# A minibinder on a CENP-V/GFA domain

The surface that this binder covered was a patchwork of β-strands and loops, with exposed aromatic rings, several cysteines and a scattering of charges. It belonged to a CENP-V/GFA domain-containing protein from Oceanospirillales, and its partner was a helical minibinder of 93 residues.

Target sequence: MTLTCTCHCGNVEITLPQLPETAVSCNCSICRRLGTWWTKYEKADVSIVFNQQPSVGYIWGDRCIEFQHCPICACVTHYTGTSNYPSTQVAINVRLLSLSEQQNIHIRHFDGADSWTFLDE

Starting binder: QRRLSALERMLRRALREYEERDEEGDDEFFLGLAIEVVARFAFPPSGDMRKLRRAFRREVRRGGSAVAVAKSLLRRTLSDDPALLDVVDEVLQ

The predicted pose of the binder on its target:
């Protein structure tokens, strides 16, 4: 069953193929500031529509991924690969889902700040 | 499916290159391989591999071989994709 979620203002509209079962909370420098929960999907299975303006990207570090945000309401919505590290996947910030949809998501904690491992598994 | 074949081809090419070289520096070779696999296939929410490099070097200093440490880090970062893990296990014996 497909799901749709949006950034706060509705500009970035994302359709997922199914409710995510798990998401990753990373404590690295950028992710702890963003406050996001990430679930990866194949790009072919996801629709991302910009109703007013395209998302704006931010790349840092070794420039492996690009974080995208809505320029209107500032919500961070997804990340993609870069030209140097292309990926068939996109990661969605599943904090954009409704509270009831988030309720059953199992959060895995990744220690990107130090050990580069999952802490609870 | 295409990701599985791509990973297998990359790993087998890397191992052929490793076997043909006369250079020392197993650490740098397998660290580079781990970074490439993580960046292209694990797709983690961090854009900075400095922490991965630090973790690798720390574990090698504690006595792990470079290939064993690289394999261990790949297994931990590919956690949600058992098919990719199977490819890593098969090729990096």
């Amino acid at each position: 069953m497909t799901l749709t979620c949006t950034c706060h203002c509705g500009n970035v509209e994302i359709t997922l193929p199914q409710l995510p079962e798990t998401a990753v909370s990373c404590n690295c420098s950028i992710c702890r500031r963003l406050g996001t929960w990430w679930t990866k999907y194949e790009k072919a299975d996801v629709s991302i529509v910009f109703n007013q303006q395209p998302s704006v990207g931010y790349i840092w570090g070794d420039r492996c991924i690009e974080f995208q945000h809505c320029p209107i309401c500032a919500c961070v919505t997804h990340y993609t690969g870069t030209s140097n590290y292309p990926s068939t996947q996109v990661a969605i910030n599943v904090r954009l889902l409704s509270l009831s949809e988030q309720q059953n998501i199992h959060i895995r904690h990744f220690d990107g700040a130090d050990s580069w491992t999952f802490l609870d598994e | 499916q295409r990701r599985l074949s791509a990973l297998e081809r990359m790993l087998r090419r890397a191992l052929r290159e490793y076997e043909e070289r006369d250079e020392e520096g197993d650490d740098e070779f397998f660290l580079g391989l781990a970074i490439e696999v993580v960046a292209r296939f694990a797709f983690p929410p961090s854009g900075d591999m400095r922490k991965l490099r630090r973790a690798f070097r720390r574990e090698v200093r504690r006595g792990g071989s470079a290939v064993a440490v690289a394999k261990s880090l790949l297994r931990r970062t590919l956690s949600d994709d058992p098919a990719l893990l199977d490819v890593v296990d098969e090729v990096l014996q």

Every structure and change in binding described here was computed, not measured in the lab.

The binder's loop between helices 2 and 3 lay across the site. Its Phe43 sat among target residues including Lys40, Ile65, Tyr79 and Val90, while the backbone of Gly47 and Met49 hydrogen-bonded to the target's Asp62. On one flank, helix 2 met the target's Tyr85; on the other, helices 3 and 4 approached its Trp116.

Each variant was made from the working design, the best so far, and replaced it only if predicted to be better. All mutations were in the binder.

## Helix 3 and the central loop

The L52F variant was predicted to associate with the target more readily than the starting binder. Leu52, in helix 3, had rested against the target's Trp116, and phenylalanine kept that partner, plausibly offering the indole a broader nonpolar face. The binder's Ala39 also reached the target's Cys64. This variant became the working design.

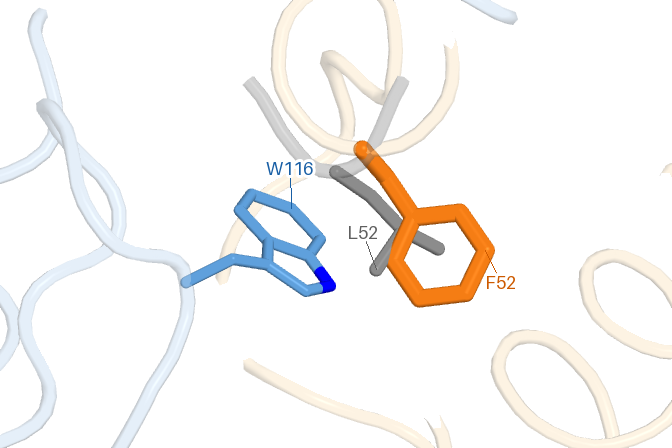
L52F beside the target's Trp116, with the old side chain in gray, the new one in orange and target residues in blue. The close-ups each come from a single predicted structure, whose polar contacts are dashed; the text follows the consensus of the predictions, so the two can differ.

For A39L/D48V, the computed outcome was strongly negative for binding. Ala39, in helix 2, had lain against the target's Cys64 and Tyr85, and the loop's Asp48 against its Trp60, close to the like-charged Asp62. The variant could not be placed reliably on the target. Crowding by leucine and loss of the aspartate were both possible causes.

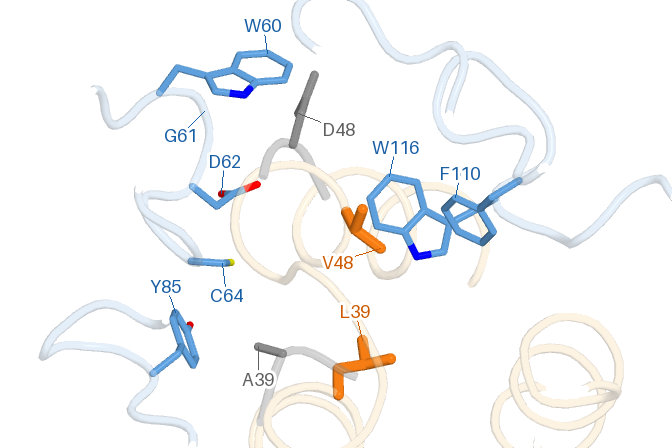
A39L/D48V laid onto the earlier design's pose, near the target's Trp60, Asp62, Cys64 and Tyr85.

P45K/D80N was predicted to be highly unfavorable. Pro45 had nestled against the target's Val24, Cys26, Trp38 and Tyr79, and Asp80, in the loop after helix 4, had touched its Phe118. No dependable binding mode emerged. Lysine would bring charge to a largely nonpolar patch and remove proline's backbone restraint, although its effect was not isolated.

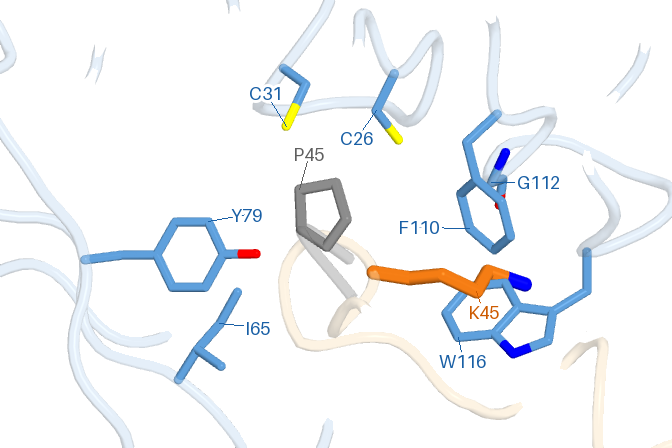
P45K laid onto the earlier design's pose, near the target's Cys26, Cys31 and Tyr79.

After F43N/P45K, the modelled binder held the target far more loosely than the working design did, and its position was uncertain. Phe43's extensively packed ring and Pro45's compact one had both given way to polar side chains. Either loss could have deprived the loop of its hydrophobic footing.

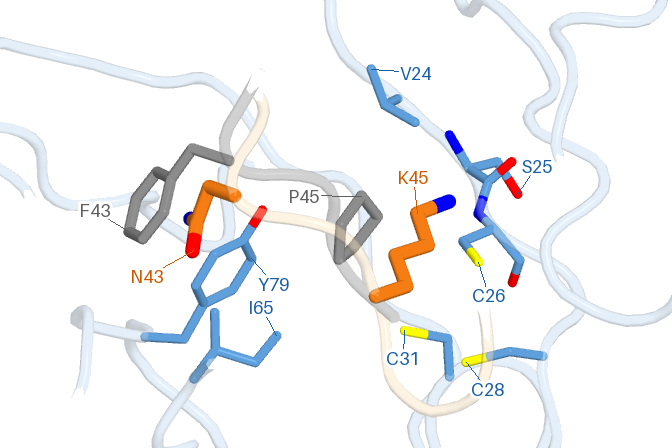
F43N/P45K laid onto the earlier design's pose, near the target's Val24, Cys26, Ile65 and Tyr79.

The A55V variant was expected to associate more readily than the working design. Ala55, in helix 3, had made no lasting contact, whereas valine reached the target's Ser115, suggesting that its extra methyl groups filled space at the rim. The binder's Thr77 also gained a hydrogen bond to the target's Trp116, while some packing elsewhere lapsed, including that of Met49 on the target's Cys64. A55V was carried forward.

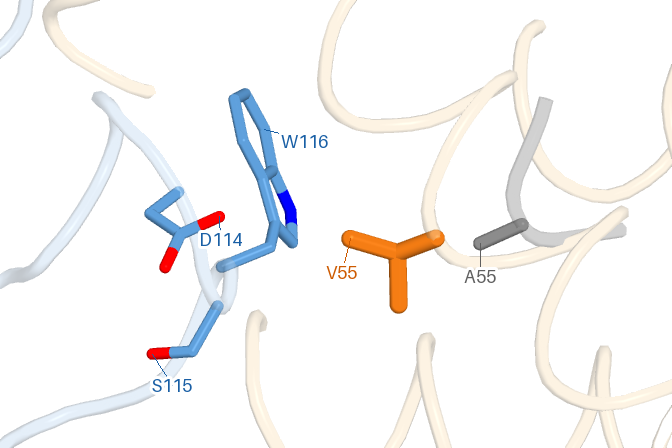
A55V beside the target's Asp114, Ser115 and Trp116.

## The loop and the end of helix 2

Computed against this working design, F43Y was negative for binding. Tyrosine kept the backbone hydrogen bond to the target's Tyr79 and still touched Lys40, Gly81 and Ser87, but lost packing with Ile65, Tyr79, Thr80, Gln89 and Val90. The added hydroxyl may have been awkward to accommodate in so enclosed a site.

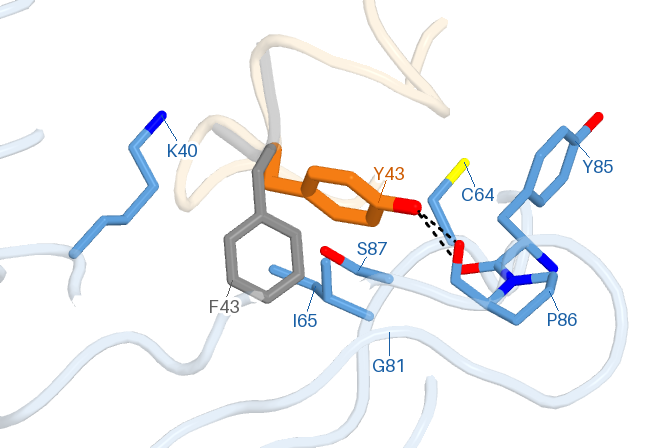
F43Y near the target's Lys40, Ile65, Gly81 and Ser87.

P45K/D80R was strongly unfavorable in the prediction, which yielded no trustworthy arrangement of the pair. Pro45 had fitted against the target's Cys26, Cys31, Trp38 and Tyr79, and Asp80 had by then formed salt bridges with its Lys40 and Arg108. Arginine would turn that attraction into repulsion. Every variant containing Lys45 had fared badly, which cast suspicion on it, but each carried a second mutation.

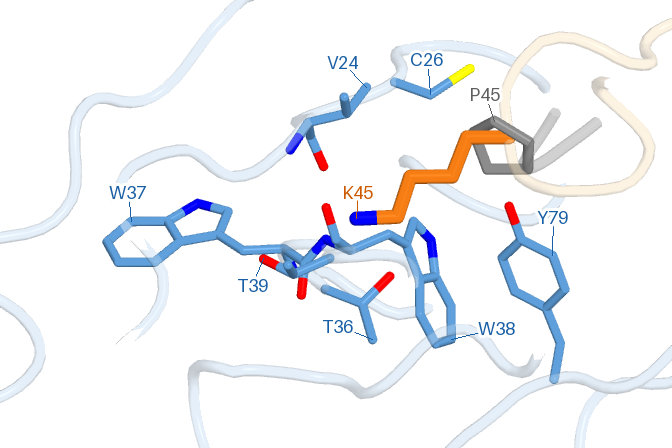
P45K laid onto the earlier design's pose, near the target's Val24, Cys26, Trp38 and Tyr79.

After M49F, the binder was predicted to hold on about as tightly as before. Like methionine, phenylalanine lay against the target's Asp62 and Trp116 and kept the backbone hydrogen bond to Asp62; it also reached Cys64. Elsewhere on the binder, Val38 gained contact with that tryptophan and Thr77 lost its hydrogen bond to it. With no net benefit, the mutation was not adopted.

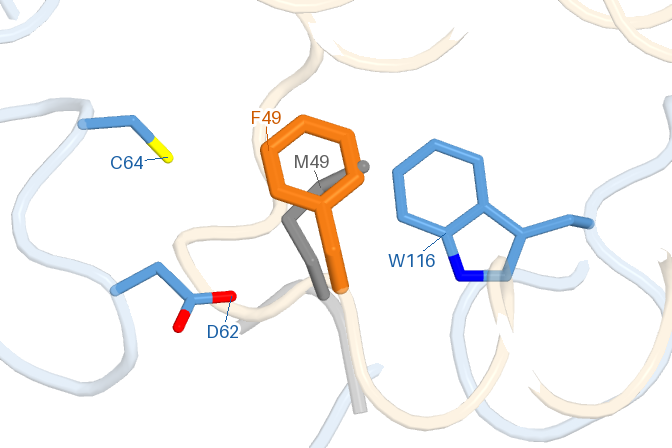
M49F among the target's Asp62, Cys64 and Trp116.

The modelled F41Y variant associated about as readily as the working design, which stayed in place. Phe41, in helix 2, only grazed the target's Gln89, and tyrosine did likewise, so the hydroxyl apparently had little to act on. The binder's Val38 and Thr77 changed contacts as they had with M49F.

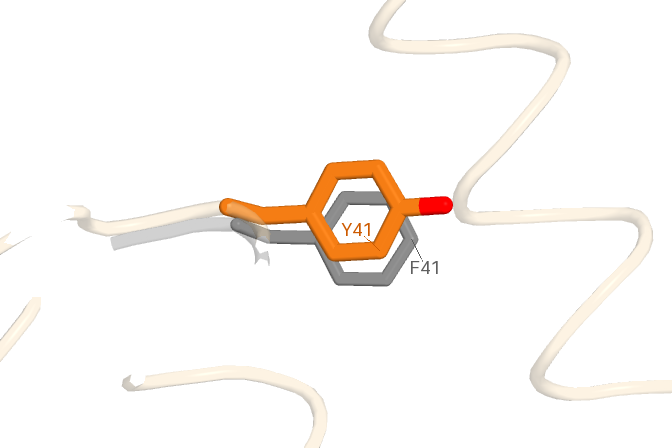
F41Y, with no target residue close enough to be drawn.

For F43W/R53I, the computed result was sharply negative for binding, with no well-defined complex. Tryptophan may have been too large for the recess that Phe43 occupied. However, isoleucine also removed the salt bridge from Arg53, in helix 3, to the target's Asp62, so the cause remained unresolved.

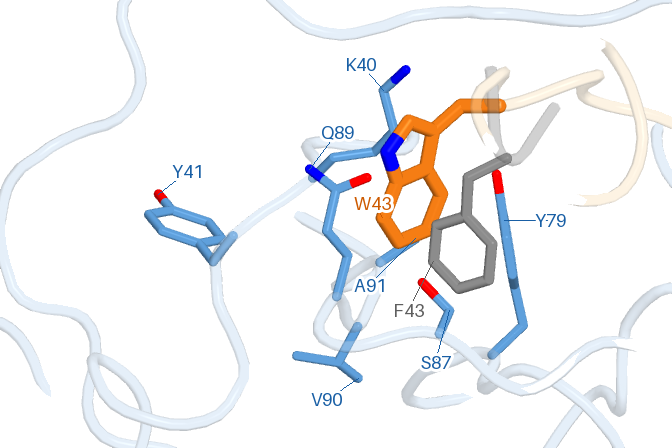
F43W laid onto the earlier design's pose, near the target's Lys40, Tyr79, Gln89 and Val90.

R40H/M49L had essentially no predicted effect and was set aside. Histidine leaned on the target's Tyr85 as the binder's Arg40 had done, while leucine preserved Met49's contacts and added the target's Cys64. The binder's Phe43 and Pro45 each lost a little packing. Position 49 seemed tolerant of different large nonpolar side chains.

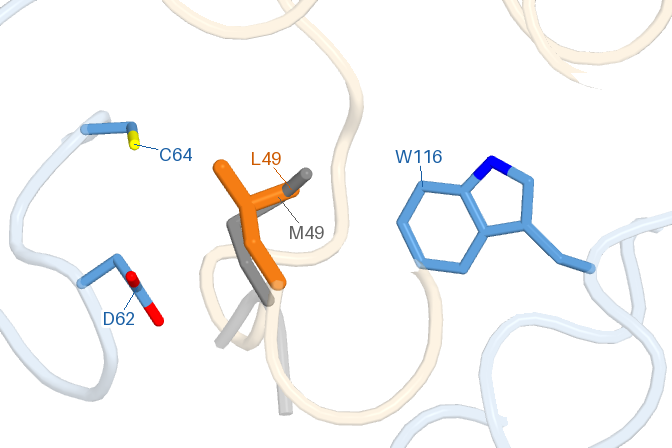
M49L beside the target's Asp62, Cys64 and Trp116.

After R40I/M49F, the binder was expected to grip the target more tightly than the working design did. Ile40 retained the contact with the target's Tyr85, extended it to Pro86 and made a backbone hydrogen bond to Ser87. Phe49 again added the target's Cys64, while the binder's Arg76 and Thr77 each gave up a contact. Because M49F alone had been neutral, the gain probably came from isoleucine's branched hydrocarbon fitting against the tyrosine and proline rings, alone or in concert with Phe49. Both mutations were kept.

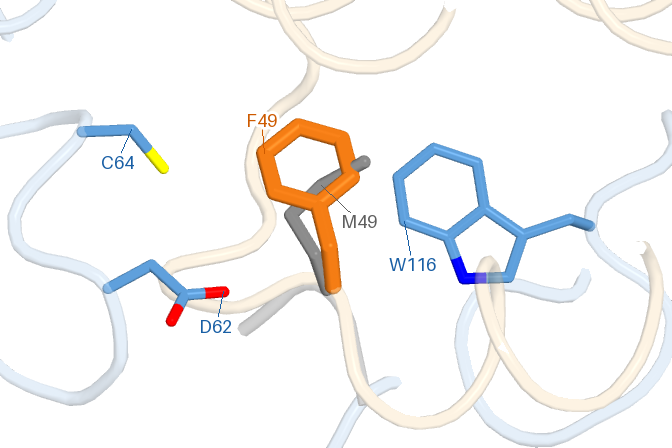
M49F against the target's Asp62, Cys64 and Trp116.

## Around the target's Trp60 and Asp62

The F43L/G47H variant was predicted to associate less readily than the new working design. Leucine lost Phe43's packing with the target's Ile65, Thr80, Gly81 and Ser87. Histidine preserved Gly47's backbone hydrogen bond to the target's Asp62 and added contacts with Ile30, Trp60, Ile65 and Phe67. These may have been insufficient compensation for the missing phenyl ring, although the two effects could not be separated.

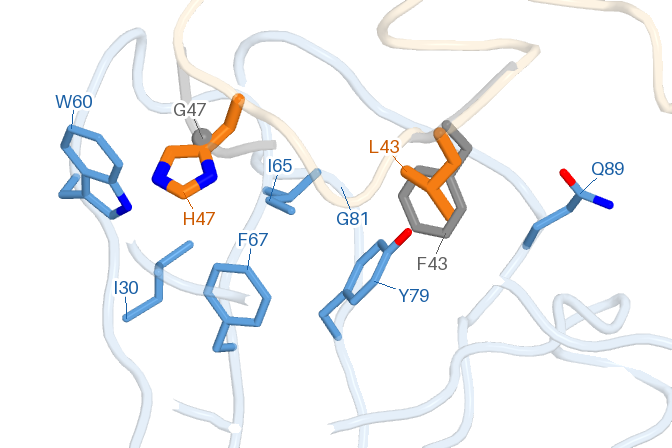
F43L/G47H near the target's Ile30, Trp60, Ile65, Phe67 and Tyr79.

D48K was computed to be severely negative for binding, leaving the binder without a credible placement. Asp48 had lain along the target's Trp60, Gly61 and Asp62. Charge alone would have recommended lysine beside Asp62, so the short aspartate may instead have mattered for the loop's shape or fit.

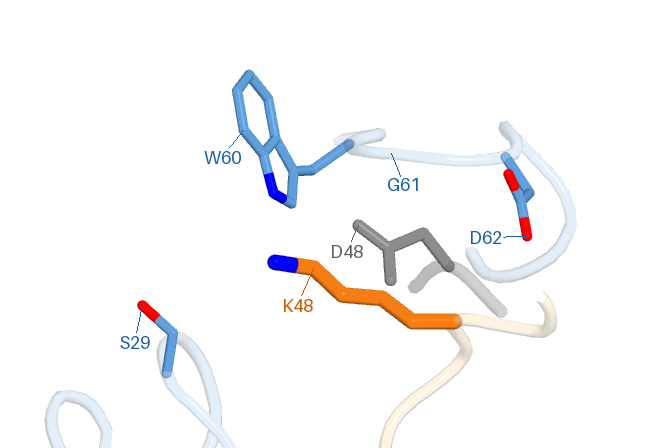
D48K near the target's Trp60, Gly61 and Asp62.

G47L was very unfavorable in the model. Leucine touched the target's Cys64 and Ile65, but the backbone hydrogen bond to Asp62 disappeared, as did the contacts of the binder's Ile40 with the target's Tyr85, Pro86 and Ser87. Glycine may permit a loop geometry that leucine disturbs. Bulk alone was an incomplete explanation, since histidine had preserved the bond.

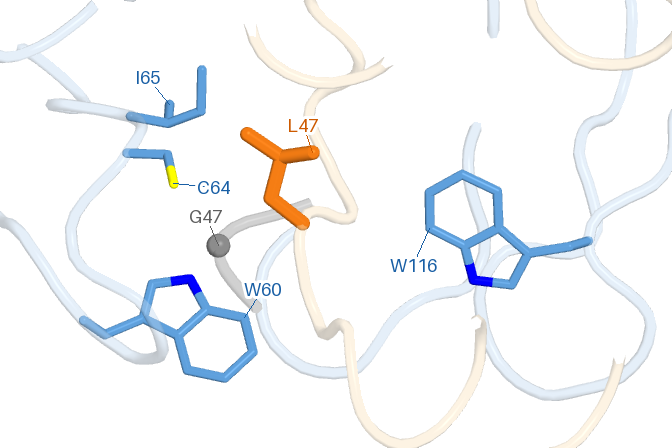
G47L among the target's Trp60, Cys64, Ile65 and Trp116.

After F43Y/G47S, the predicted hold on the target was much looser. This time tyrosine retained all of Phe43's contacts and added hydrogen bonds to the target's backbone at Gly81 and Gln89. Serine kept the bond to the target's Asp62, touched Trp60 and hydrogen-bonded to the backbone of Ile65. These local gains did not explain the outcome, though the binder's Ile40 lost the target's Pro86 and Ser87, and Asp48 lost its Gly61.

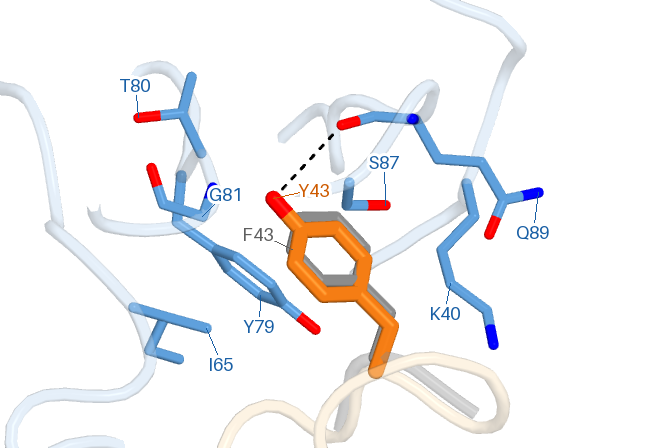
F43Y among the target's Lys40, Ile65, Tyr79, Gly81 and Gln89.

## The flanking helices and their aromatic partners

The I40G/F52V variant was predicted to associate far less readily. Glycine gave up Ile40's packing on the target's Tyr85 and Pro86 and only brushed Ser87, while valine still met the target's Trp116, with a smaller side chain than Phe52. Nonpolar surface was thus removed on both flanks, and glycine may also have loosened helix 2.

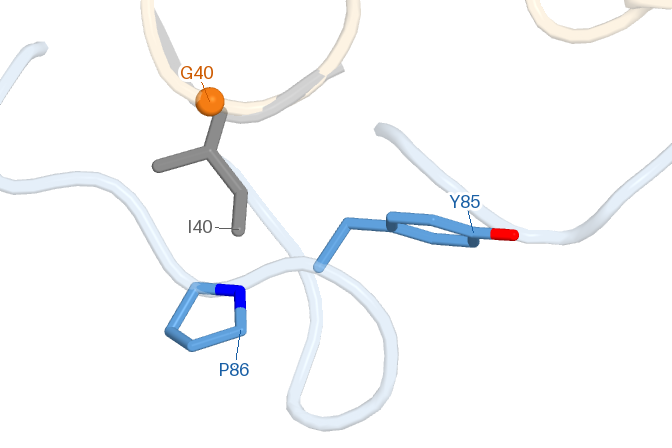
I40G beside the target's Tyr85 and Pro86.

Against the working design, I40F/D48R gave a strongly negative computed outcome. Phenylalanine kept only the target's Pro86, losing Tyr85 and the hydrogen bond to Ser87. Arginine stayed on the target's Trp60 and gained a backbone hydrogen bond to Trp116, but left Gly61 and Asp62. The result echoed D48K, although a poor fit at position 40 could have contributed.

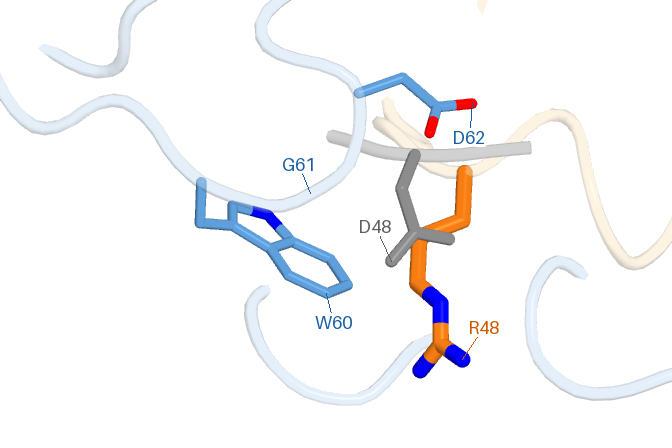
D48R near the target's Trp60, Gly61 and Asp62.

K51A/T77S was predicted to be favorable. In helix 3, Lys51 had touched the target's Ala113 and hydrogen-bonded to its backbone; alanine packed against Ala113 and Asp114, and the binder's Arg54 took over the backbone bond. In helix 4, Ser77 hydrogen-bonded to the target's Trp116, which Thr77 had only packed against in the working design. The binder's Leu73 also reached that tryptophan, and Glu36 met the target's Tyr85. Smaller side chains may have let the helices settle closer, but neither mutation could be credited alone. Both were retained.

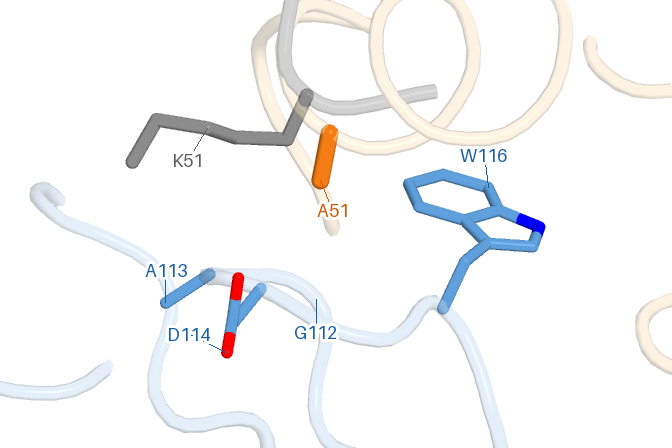
K51A near the target's Ala113, Asp114 and Trp116.

## The assembled interface

The best design overall combined R40I/M49F/K51A/L52F/A55V/T77S. It was predicted to bind far better than the starting binder, with a confidently modelled interface.

Final binder: QRRLSALERMLRRALREYEERDEEGDDEFFLGLAIEVVAIFAFPPSGDFRAFRRVFRREVRRGGSAVAVAKSLLRRSLSDDPALLDVVDEVLQ

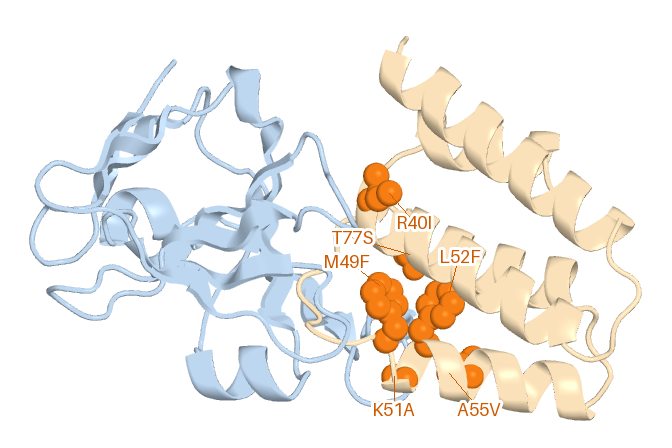
The whole final complex, with the target in pale blue, the binder in pale orange and side chains that differ from the start as orange spheres.

## What the target wants from a binder

The predictions favored a central loop left largely as it began: Phe43 in the recess by the target's Tyr79, Pro45 against its Cys26 and Trp38, and Gly47 and Asp48 along its Trp60–Asp62 segment. Single mutations argued against Tyr43, Leu47 and Lys48. The case against Lys45 and other replacements of Phe43 came only from paired mutations, as did the case for keeping the salt bridges of Arg53 and Asp80.

The predicted gains lay on the flanks. Beside the target's Tyr85 and Pro86, branched, nonpolar Ile40 was favored. Around its Ala113–Trp116 stretch, the preferred binder residues were an aromatic Phe52, a modestly sized Val55 and the small pair Ala51 and Ser77. Position 49 accepted methionine, leucine or phenylalanine, and position 41 either phenylalanine or tyrosine. Extra contacts or an apparently complementary charge in the central loop were not enough to improve predicted binding.